Researcher: The site on this target, the UPF0102 protein LARV_02782 from Chloroflexota, mixes acidic and amide side chains with hydrophobic ones across a helix and nearby loops. A binder has to cover the greasy parts without stranding polar groups away from water.

The target sequence is: MVEKTHRQRVGRWGEDIAVRYLEARQLKLVERNAHTPYGEIDLVMMDGEDIVFVEVKTRTTAAFGLPEEAITVRKREHMIHSAEAYLQERNTLPDTWRIDVVAIRGKPSQADPEIEWFQNAVV

The starting nanobody is: QVQLQESGGGLVEAGGSLRLSCLGSGLILGGRNAGWFRQAPGKEREFVASINGSGTKTNYADSVKGRFTISRDNAKNTVYLQMSSLKPEDTAVYYCAGFRPSNSLVWGQGTQVTVSS

Modelled complex:
């Protein structure tokens, strides 16, 4: 029997929470774990005619540091390149696109994890 | 103000060739993803070709593969569409598309391509 690692289960749980949170706010899921030459995009969502690429960060402990402030120049460039690679292969274009971060603090057994949504967090 | 300017359209016989150019103004194009779309009378605008910022990756609609080539010259802030083996069904207004630094979409004014039989 093959079981997922604890980190994989927490990651899946975080993505599930982020999807539900964003859908409740009128975004529509297009794709999870979209593959690009520069890496995977956690979530691709539509906000009306806009494409929103979402990085999901999940923390099960009260660790120090803010997710959006810790993004290095190199990490920012990779996220942008991934988004642009995804867009280049589409036959239709969005009116705009952006990269958001959804930060989730809690654990799978917790009923109400803390959720923060940072819109246009990678520019 | 015109932010993307297409040129190179016109009337051509079937089997002929045309080269379209799209010149970007200011920061528009700017080494970002760009593409060509077309719209025939009474039809929706449809995808033709796209190119990534560096010019190393391209994508084509099935109807134009092998006949059209998209390319770019970032030093001139220009994207090209080389069209060959043109057919009457390629008749359309051709639009260049690109993005502002804000990631908002920009369309050109369009250039008419008419292919006579």
């Amino acid at each position: 029997m093959v079981e997922k690692t604890h980190r994989q289960r927490v990651g899946r749980w975080g993505e599930d929470i982020a999807v539900r949170y964003l859908e409740a706010r009128q975004l529509k899921l297009v794709e999870r774990n979209a593959h690009t030459p520069y890496g995977e995009i956690d979530l691709v969502m539509m906000d009306g005619e806009d494409i929103v690429f979402v990085e999901v960060k999940t923390r099960t402990t009260a660790a120090f540091g803010l997710p959006e402030e810790a993004i290095t120049v190199r990490k920012r460039e990779h996220m942008i390149h991934s988004a642009e690679a995804y867009l280049q292969e589409r036959n239709t274009l969005p009116d705009t696109w952006r990269i958001d971060v959804v930060a989730i603090r809690g654990k799978p057994s917790q009923a109400d994890p803390e959720i923060e949504w940072f819109q246009n967090a990678v520019v | 103000q015109v932010q993307l300017q297409e040129s190179g359209g016109g009337l051509v016989e079937a089997g002929g060739s045309l080269r379209l150019s799209c010149l970007g103004s200011g920061l528009i194009l700017g080494g970002r993803n760009a593409g060509w779309f077309r719209q025939a009378p009474g039809k929706e605008r449809e995808f033709v070709a796209s190119i990534n910022g560096s010019g190393t990756k391209t994508n084509y609609a099935d109807s134009v593969k092998g006949r059209f080539t998209i390319s770019r010259d970032n030093a001139k802030n220009t994207v090209y569409l080389q069209m060959s083996s043109l057919k009457p069904e390629d008749t359309a207004v051709y639009y260049c598309a690109g993005f502002r630094p804000s990631n908002s979409l920009v369309w050109g004014q369009g250039t008419q391509v008419t292919v006579s039989s």

Modeller: Every structure and outcome here comes from computation, not measurement. Numbering runs sequentially along each chain, without an antibody scheme. Each mutant is compared with the parent sequence, meaning the best design up to that point.

Researcher: Tell me whether Ser104 to Arg, in CDR3, affects how the binder binds the target.

Modeller: It seems to: predicted binding weakens sharply. Serine only grazes the target's Asp95 and Thr96, and with arginine the binder has no reliable placement. A positive charge near an aspartate sounds attractive, but the long side chain may not fit. The original contacts are too light to settle the cause.

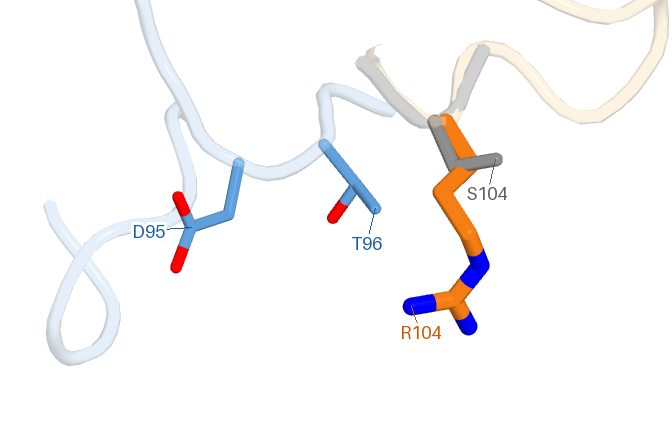
Ser104 to Arg is shown near target Asp95 and Thr96, with the old side chain gray, the new one orange and target residues blue. Only one of the repeated predictions is pictured each time, with dashes for its possible hydrogen bonds; the text counts only contacts that most of the models share.

Researcher: Predict the consequence of Asn59 to Gln in CDR2, with Leu105 to Asp in CDR3, for target engagement.

Modeller: Probably much weaker engagement, with no convincing complex. Asn59 skims the target from Gln88 to Asn91, while Leu105 rests against target Leu93 and Asp95 and pairs its backbone with that of Asp95. A new aspartate could repel that acid, though either mutation may be responsible.

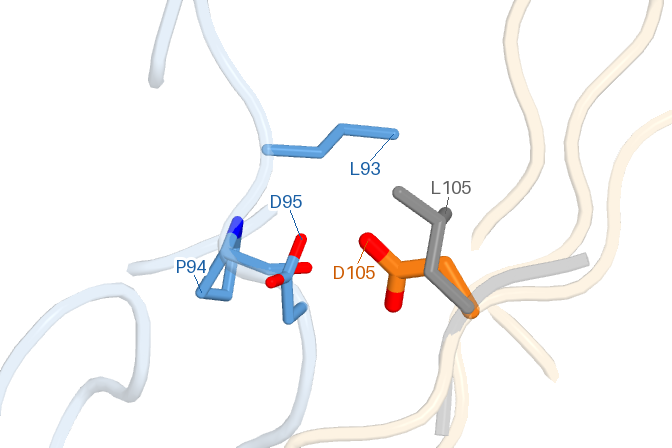
Leu105 to Asp is overlaid on the parent's pose beside target Leu93, Pro94 and Asp95.

Researcher: Rate Leu105 to Gly alone: helps, hurts, or neutral?

Modeller: Hurts badly in the prediction, leaving the binding pose uncertain. Glycine could still make the backbone hydrogen bond to target Asp95, but it has no side chain to cover Leu93. In this parent sequence, the lost packing or added flexibility is apparently too costly.

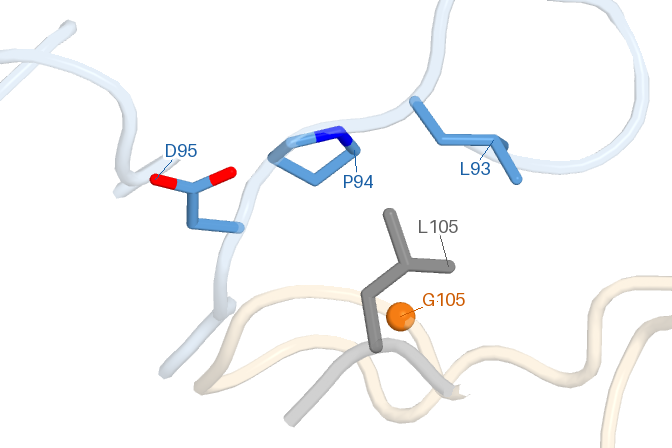
Leu105 to Gly is overlaid on the parent's pose beside target Leu93, Pro94 and Asp95.

Researcher: Does Asn33 to Leu, in CDR1, affect binding?

Modeller: It seems to: predicted binding improves greatly, and this becomes the parent sequence. Asparagine lies against target Glu84 and hydrogen-bonds to its backbone. Leucine bonds to Glu84 through its own backbone and extends the packing to Gln88 and Leu93, which suggests a nonpolar side chain suits this patch. The binder's Arg32 also gains a salt bridge to Glu84, and Asn59 replaces Ser50 in bonding to the Gln88 backbone, while Asn103 loses one bond to target Trp97.

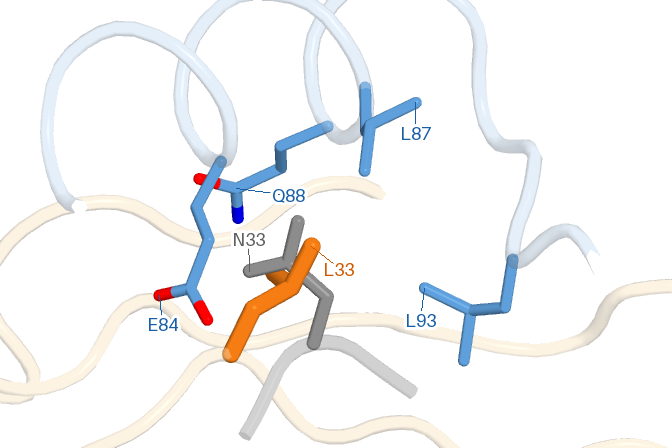
Asn33 to Leu is shown among target Glu84, Leu87, Gln88 and Leu93.

Researcher: Predict the consequence of Arg32 to Tyr in CDR1, with Asn52 to Asp in CDR2.

Modeller: Probably far weaker engagement, and no dependable pose emerges. Arg32 lies along target Ile80 and Glu84, forming a salt bridge that tyrosine cannot make. Asn52 only brushes target Tyr38 and Gln88. Together the mutations make the binder more negative near an acid, a plausible penalty.

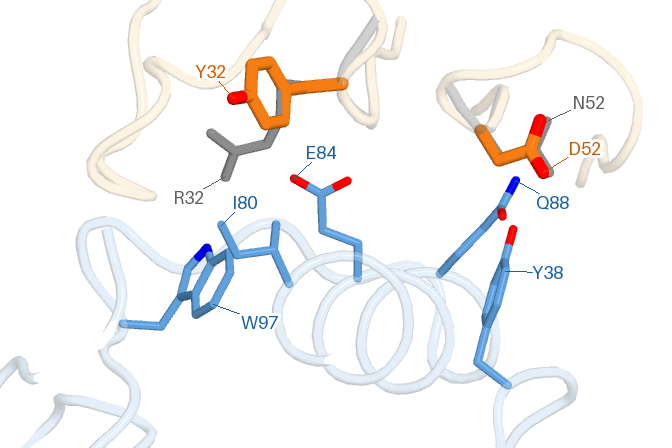
Arg32 to Tyr and Asn52 to Asp are overlaid on the parent's pose near target Tyr38, Ile80, Glu84 and Gln88.

Researcher: Rate Phe99 to Tyr, in CDR3: helps, hurts, or neutral?

Modeller: About neutral, as modelled, so the parent sequence keeps phenylalanine. Both rings sit against target Leu93 and Trp97. The added hydroxyl bonds to the backbone of target Pro94, perhaps only repaying the cost of taking it out of water.

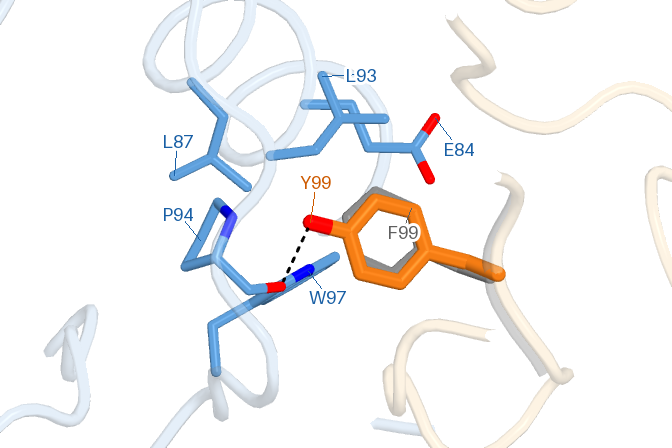
Phe99 to Tyr is shown with target Leu93, Pro94 and Trp97.

Researcher: Tell me whether Arg32 to Phe with Leu33 to Ile affects binding.

Modeller: It seems to: computed binding weakens greatly, with no trustworthy arrangement of the two proteins. Phenylalanine cannot keep the salt bridge to target Glu84. Isoleucine branches closer to the backbone than leucine and may fit less well against Glu84, Gln88 and Leu93. The two effects cannot be separated.

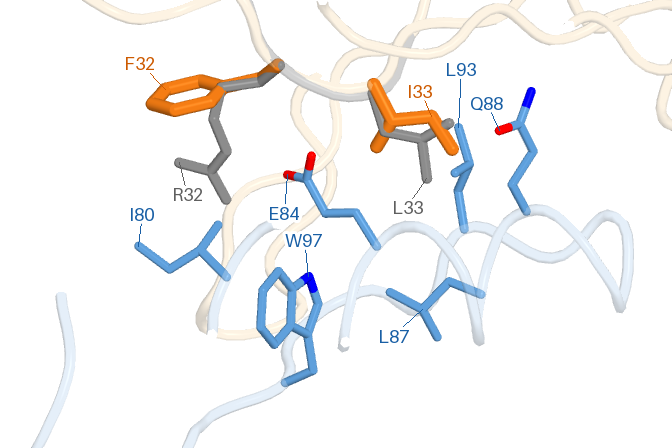
Arg32 to Phe and Leu33 to Ile are overlaid on the parent's pose near target Ile80, Glu84, Gln88 and Leu93.

Researcher: Predict the consequence of Ser50 to Glu, in CDR2.

Modeller: Probably much weaker engagement, and the binder finds no clear position. The small serine hydroxyl hydrogen-bonds to target Gln88. Glutamate is longer and charged, so it may crowd that contact or bury a charge without a partner.

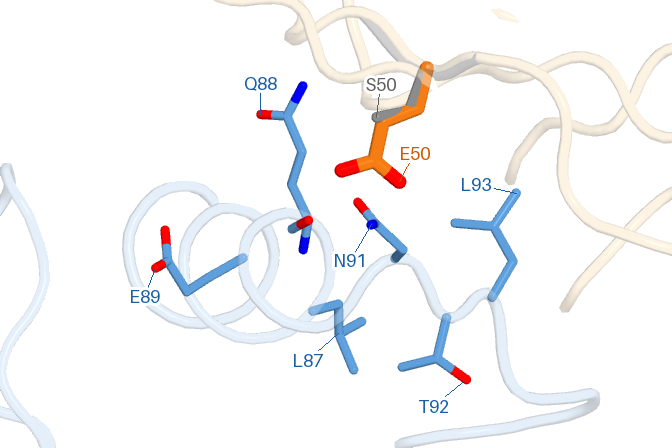
Ser50 to Glu is overlaid on the parent's pose near target Gln88, Glu89, Asn91 and Leu93.

Researcher: Rate Phe99 to Tyr together with Leu105 to Gly.

Modeller: Helps, by prediction, and both mutations join Leu33 in the parent sequence. Tyr99 keeps the ring packing and hydrogen-bonds to target Trp97 and the Pro94 backbone. Gly105 gives up leucine's packing against target Leu93, Pro94 and Asp95 but retains the backbone bond. The binder's Trp107 now bonds to Asp95, and Asn103 trades its backbone pairing with Trp97 for a bond to the backbone of target Val122.

Tyrosine alone is neutral, and glycine hurts the starting design, so context matters. With Leu33 and Tyr99 covering Leu93, removing a side chain may let CDR3 settle differently.

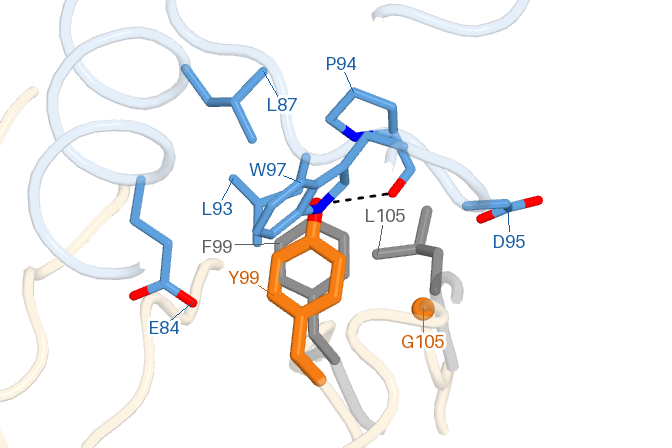
Phe99 to Tyr and Leu105 to Gly are shown with target Leu93, Pro94, Asp95 and Trp97.

Researcher: Does Ser50 to Thr with Gly105 to Lys affect binding?

Modeller: It seems to: predicted binding weakens. Threonine keeps the bond to target Gln88 and adds packing there and on Leu93. Lysine adds packing, a bond to the Leu93 backbone and a salt bridge to target Asp95. However, binder Tyr99, Asn103 and Trp107 lose their bonds to Trp97, Val122 and Asp95, respectively, which may outweigh those gains.

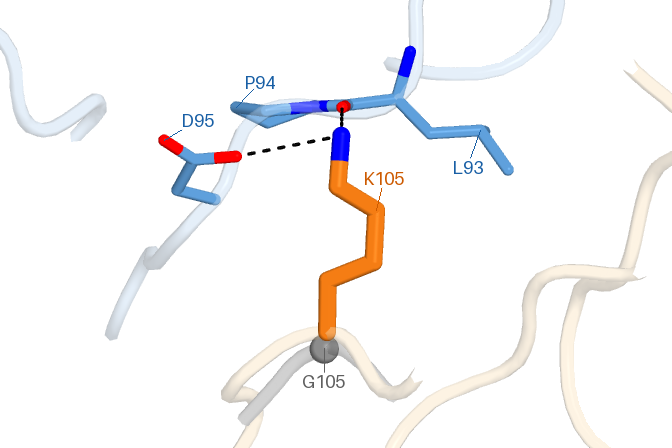
Gly105 to Lys is shown beside target Leu93, Pro94 and Asp95.

Researcher: Predict the consequence of Gly35 to Ser, in CDR1, with Ser50 to Leu.

Modeller: Probably far weaker engagement. Ser35 presses on target Leu93, which glycine hardly reaches. Leu50 touches target Gln88 but cannot hydrogen-bond as serine does. Although binder Asn59 picks up a bond to Gln88, Asn103 and Trp107 lose theirs to Val122 and Asp95, so the extra bulk may displace CDR3.

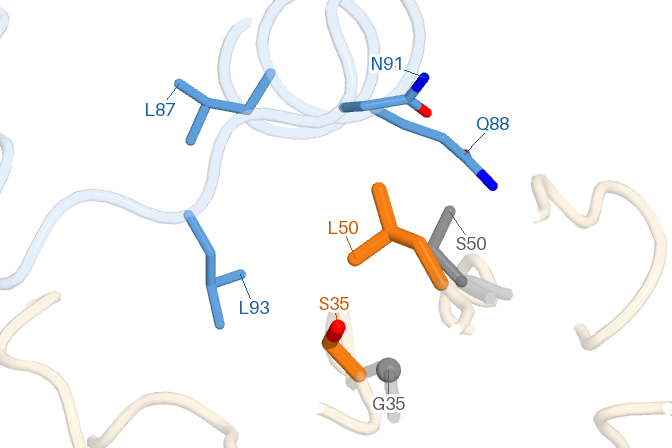
Gly35 to Ser and Ser50 to Leu are shown with target Leu87, Gln88, Asn91 and Leu93.

Researcher: Rate Ser102 to Glu, in CDR3: helps, hurts, or neutral?

Modeller: Hurts considerably in the model. Serine just skims target Val123 and glutamate just skims Trp97, so direct contacts explain little. Elsewhere, binder Ser50, Tyr99 and Asn103 lose their bonds to Gln88, Trp97 and Val122. Binder Phe37 meets Thr92 and Asn103 regains backbone pairing with Trp97, apparently without making up the difference.

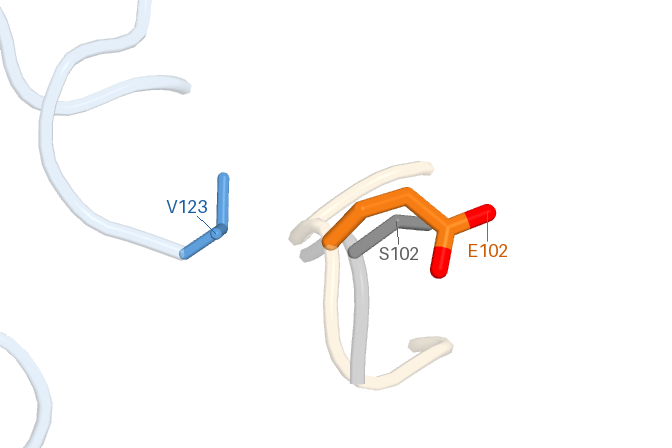
Ser102 to Glu is shown near target Val123.

Researcher: Tell me whether Asn103 to Gly with Gly105 to Arg, both in CDR3, affects binding.

Modeller: It seems to: expected binding weakens greatly. Gly103 pairs backbones with target Trp97 but loses asparagine's packing there and its bond to Val122. Arg105 adds a salt bridge to target Asp95 and a bond to the Leu93 backbone. Despite some new packing elsewhere, binder Arg32 loses its salt bridge to Glu84 and Tyr99 its bond to Trp97, which looks like a poor exchange.

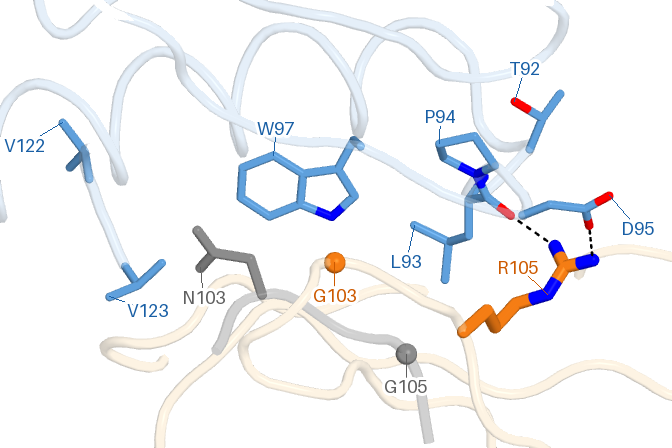
Asn103 to Gly and Gly105 to Arg are shown with target Leu93, Asp95, Trp97 and Val122.

Researcher: Predict the consequence of Ser50 to Gly.

Modeller: Probably much weaker engagement. Glycine scarcely reaches target Gln88, and the hydrogen bond disappears with no other contact changing. That points to the serine hydroxyl as valuable, although glycine could also loosen the backbone.

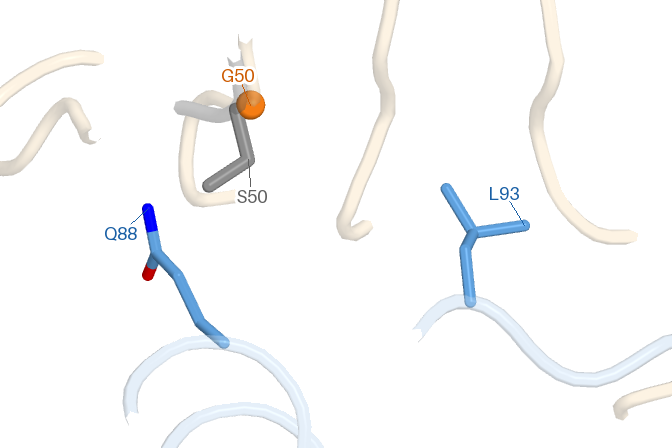
Ser50 to Gly is shown beside target Gln88 and Leu93.

Researcher: Rate Arg32 to Leu with Ala97 to Pro, at the base of CDR3.

Modeller: Hurts severely, by prediction, and no credible complex forms. Leucine lacks the charge that pairs Arg32 with target Glu84. Ala97 has only glancing contact with target Leu93, but proline could distort the backbone leading into the loop. Either might account for the loss.

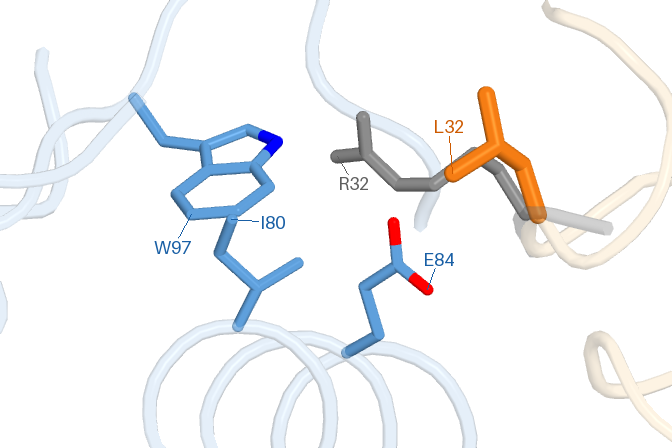
Arg32 to Leu is overlaid on the parent's pose near target Ile80, Glu84 and Trp97.

Researcher: Does Leu33 to Pro with Ala97 to Leu affect binding?

Modeller: It seems to: modelled binding weakens sharply, leaving the pose unresolved. Leu33 nestles against target Glu84, Gln88 and Leu93 and bonds to Glu84 through its backbone. Proline has less reach and no amide hydrogen to donate, while leucine at 97 may be too large beside Leu93.

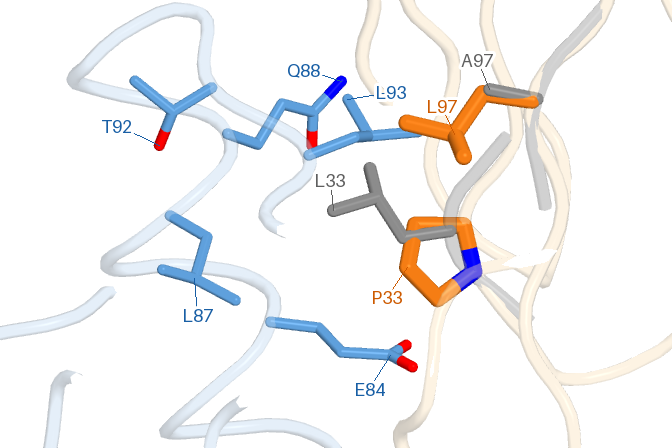
Leu33 to Pro and Ala97 to Leu are overlaid on the parent's pose near target Glu84, Gln88 and Leu93.

Researcher: Predict the consequence of Ser50 to His with Thr58 to Val, both in CDR2.

Modeller: Probably far weaker engagement. Histidine bonds to the backbone of target Gln88 instead of its side chain and leans on Gln88, Asn91 and Leu93. Position 58 stays marginal either way. Binder Leu33 and Asn103 gain contacts, but Arg32 lets go of Glu84 and Tyr99 loses its bond to Trp97, suggesting that the bulky ring shifts the binder.

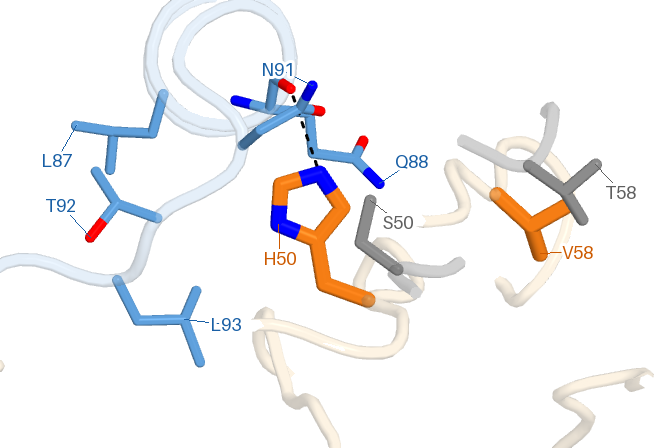
Ser50 to His and Thr58 to Val are shown with target Gln88, Asn91 and Leu93.

Researcher: Rate Asn103 to Gly with Gly105 to Ile.

Modeller: Hurts greatly, as computed. Isoleucine adds packing against target Leu93 and Asp95, while Gly103 has only a backbone pairing with Trp97 in place of asparagine's contacts. Binder Leu33 reaches Leu87 and Gly53 bonds to Glu84, but the Arg32 salt bridge and the Tyr99 bond to Trp97 vanish. The Arg105 mutant shares those losses, so Gly103 is a suspect, though filling position 105 may also contribute.

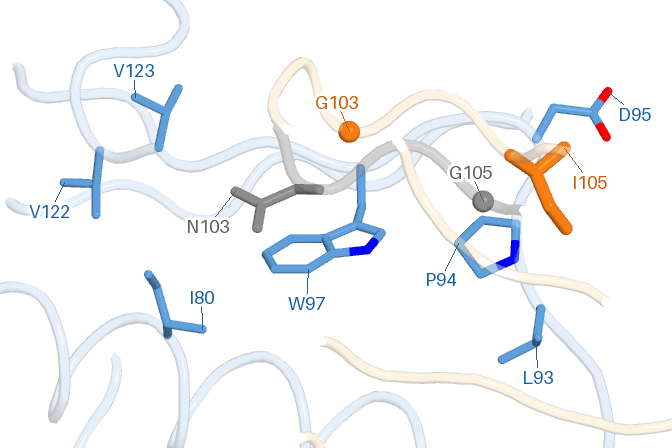
Asn103 to Gly and Gly105 to Ile are shown with target Leu93, Asp95, Trp97 and Val122.

Researcher: Which design comes out best overall?

Modeller: The one carrying Asn33 to Leu, Phe99 to Tyr and Leu105 to Gly. It is predicted to bind far better than the start, with a confidently modelled interface.

Its sequence is: QVQLQESGGGLVEAGGSLRLSCLGSGLILGGRLAGWFRQAPGKEREFVASINGSGTKTNYADSVKGRFTISRDNAKNTVYLQMSSLKPEDTAVYYCAGYRPSNSGVWGQGTQVTVSS

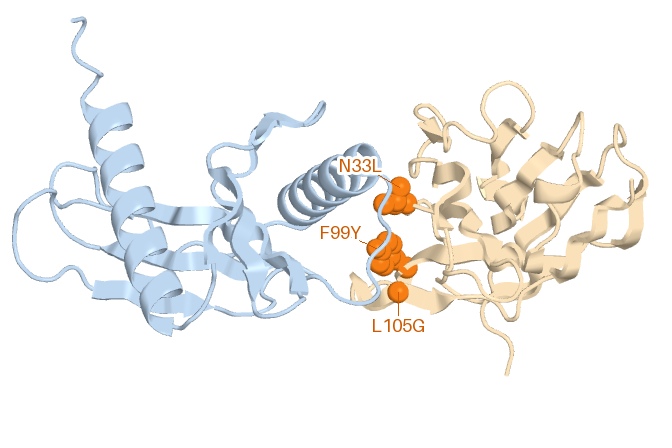
The whole final complex shows the target in pale blue and the binder in pale orange, with side chains that differ from the start as orange spheres.

Researcher: What does this target want from a binder?

Modeller: Along the target helix, the predictions favor a positive Arg32 facing Glu84, a nonpolar Leu33 reaching across to Leu93, and a small hydroxyl at position 50 for Gln88. The binder's framework residues Phe37 and Phe47 cover Leu93 and Asn91, while its Asn52, Lys57 and Asn59 supply hydrogen bonds around Tyr38, Gln88 and Asn91.

Against the target loops, they favor Tyr99 combined with Gly105: a ring on Leu93 and Trp97, and bare backbone against Asp95. Binder Asn103 and Trp107 complete that network at Val122 and Asp95.

They disfavor enlarging or removing the Ser50 side chain, glutamate at 102 and, in the starting design, arginine at 104. Mutants that replace Arg32 or Asn103, introduce proline or refill position 105 also fare worse, though each carries a second mutation. New packing or a new salt bridge is a poor bargain here when existing polar contacts are lost with it.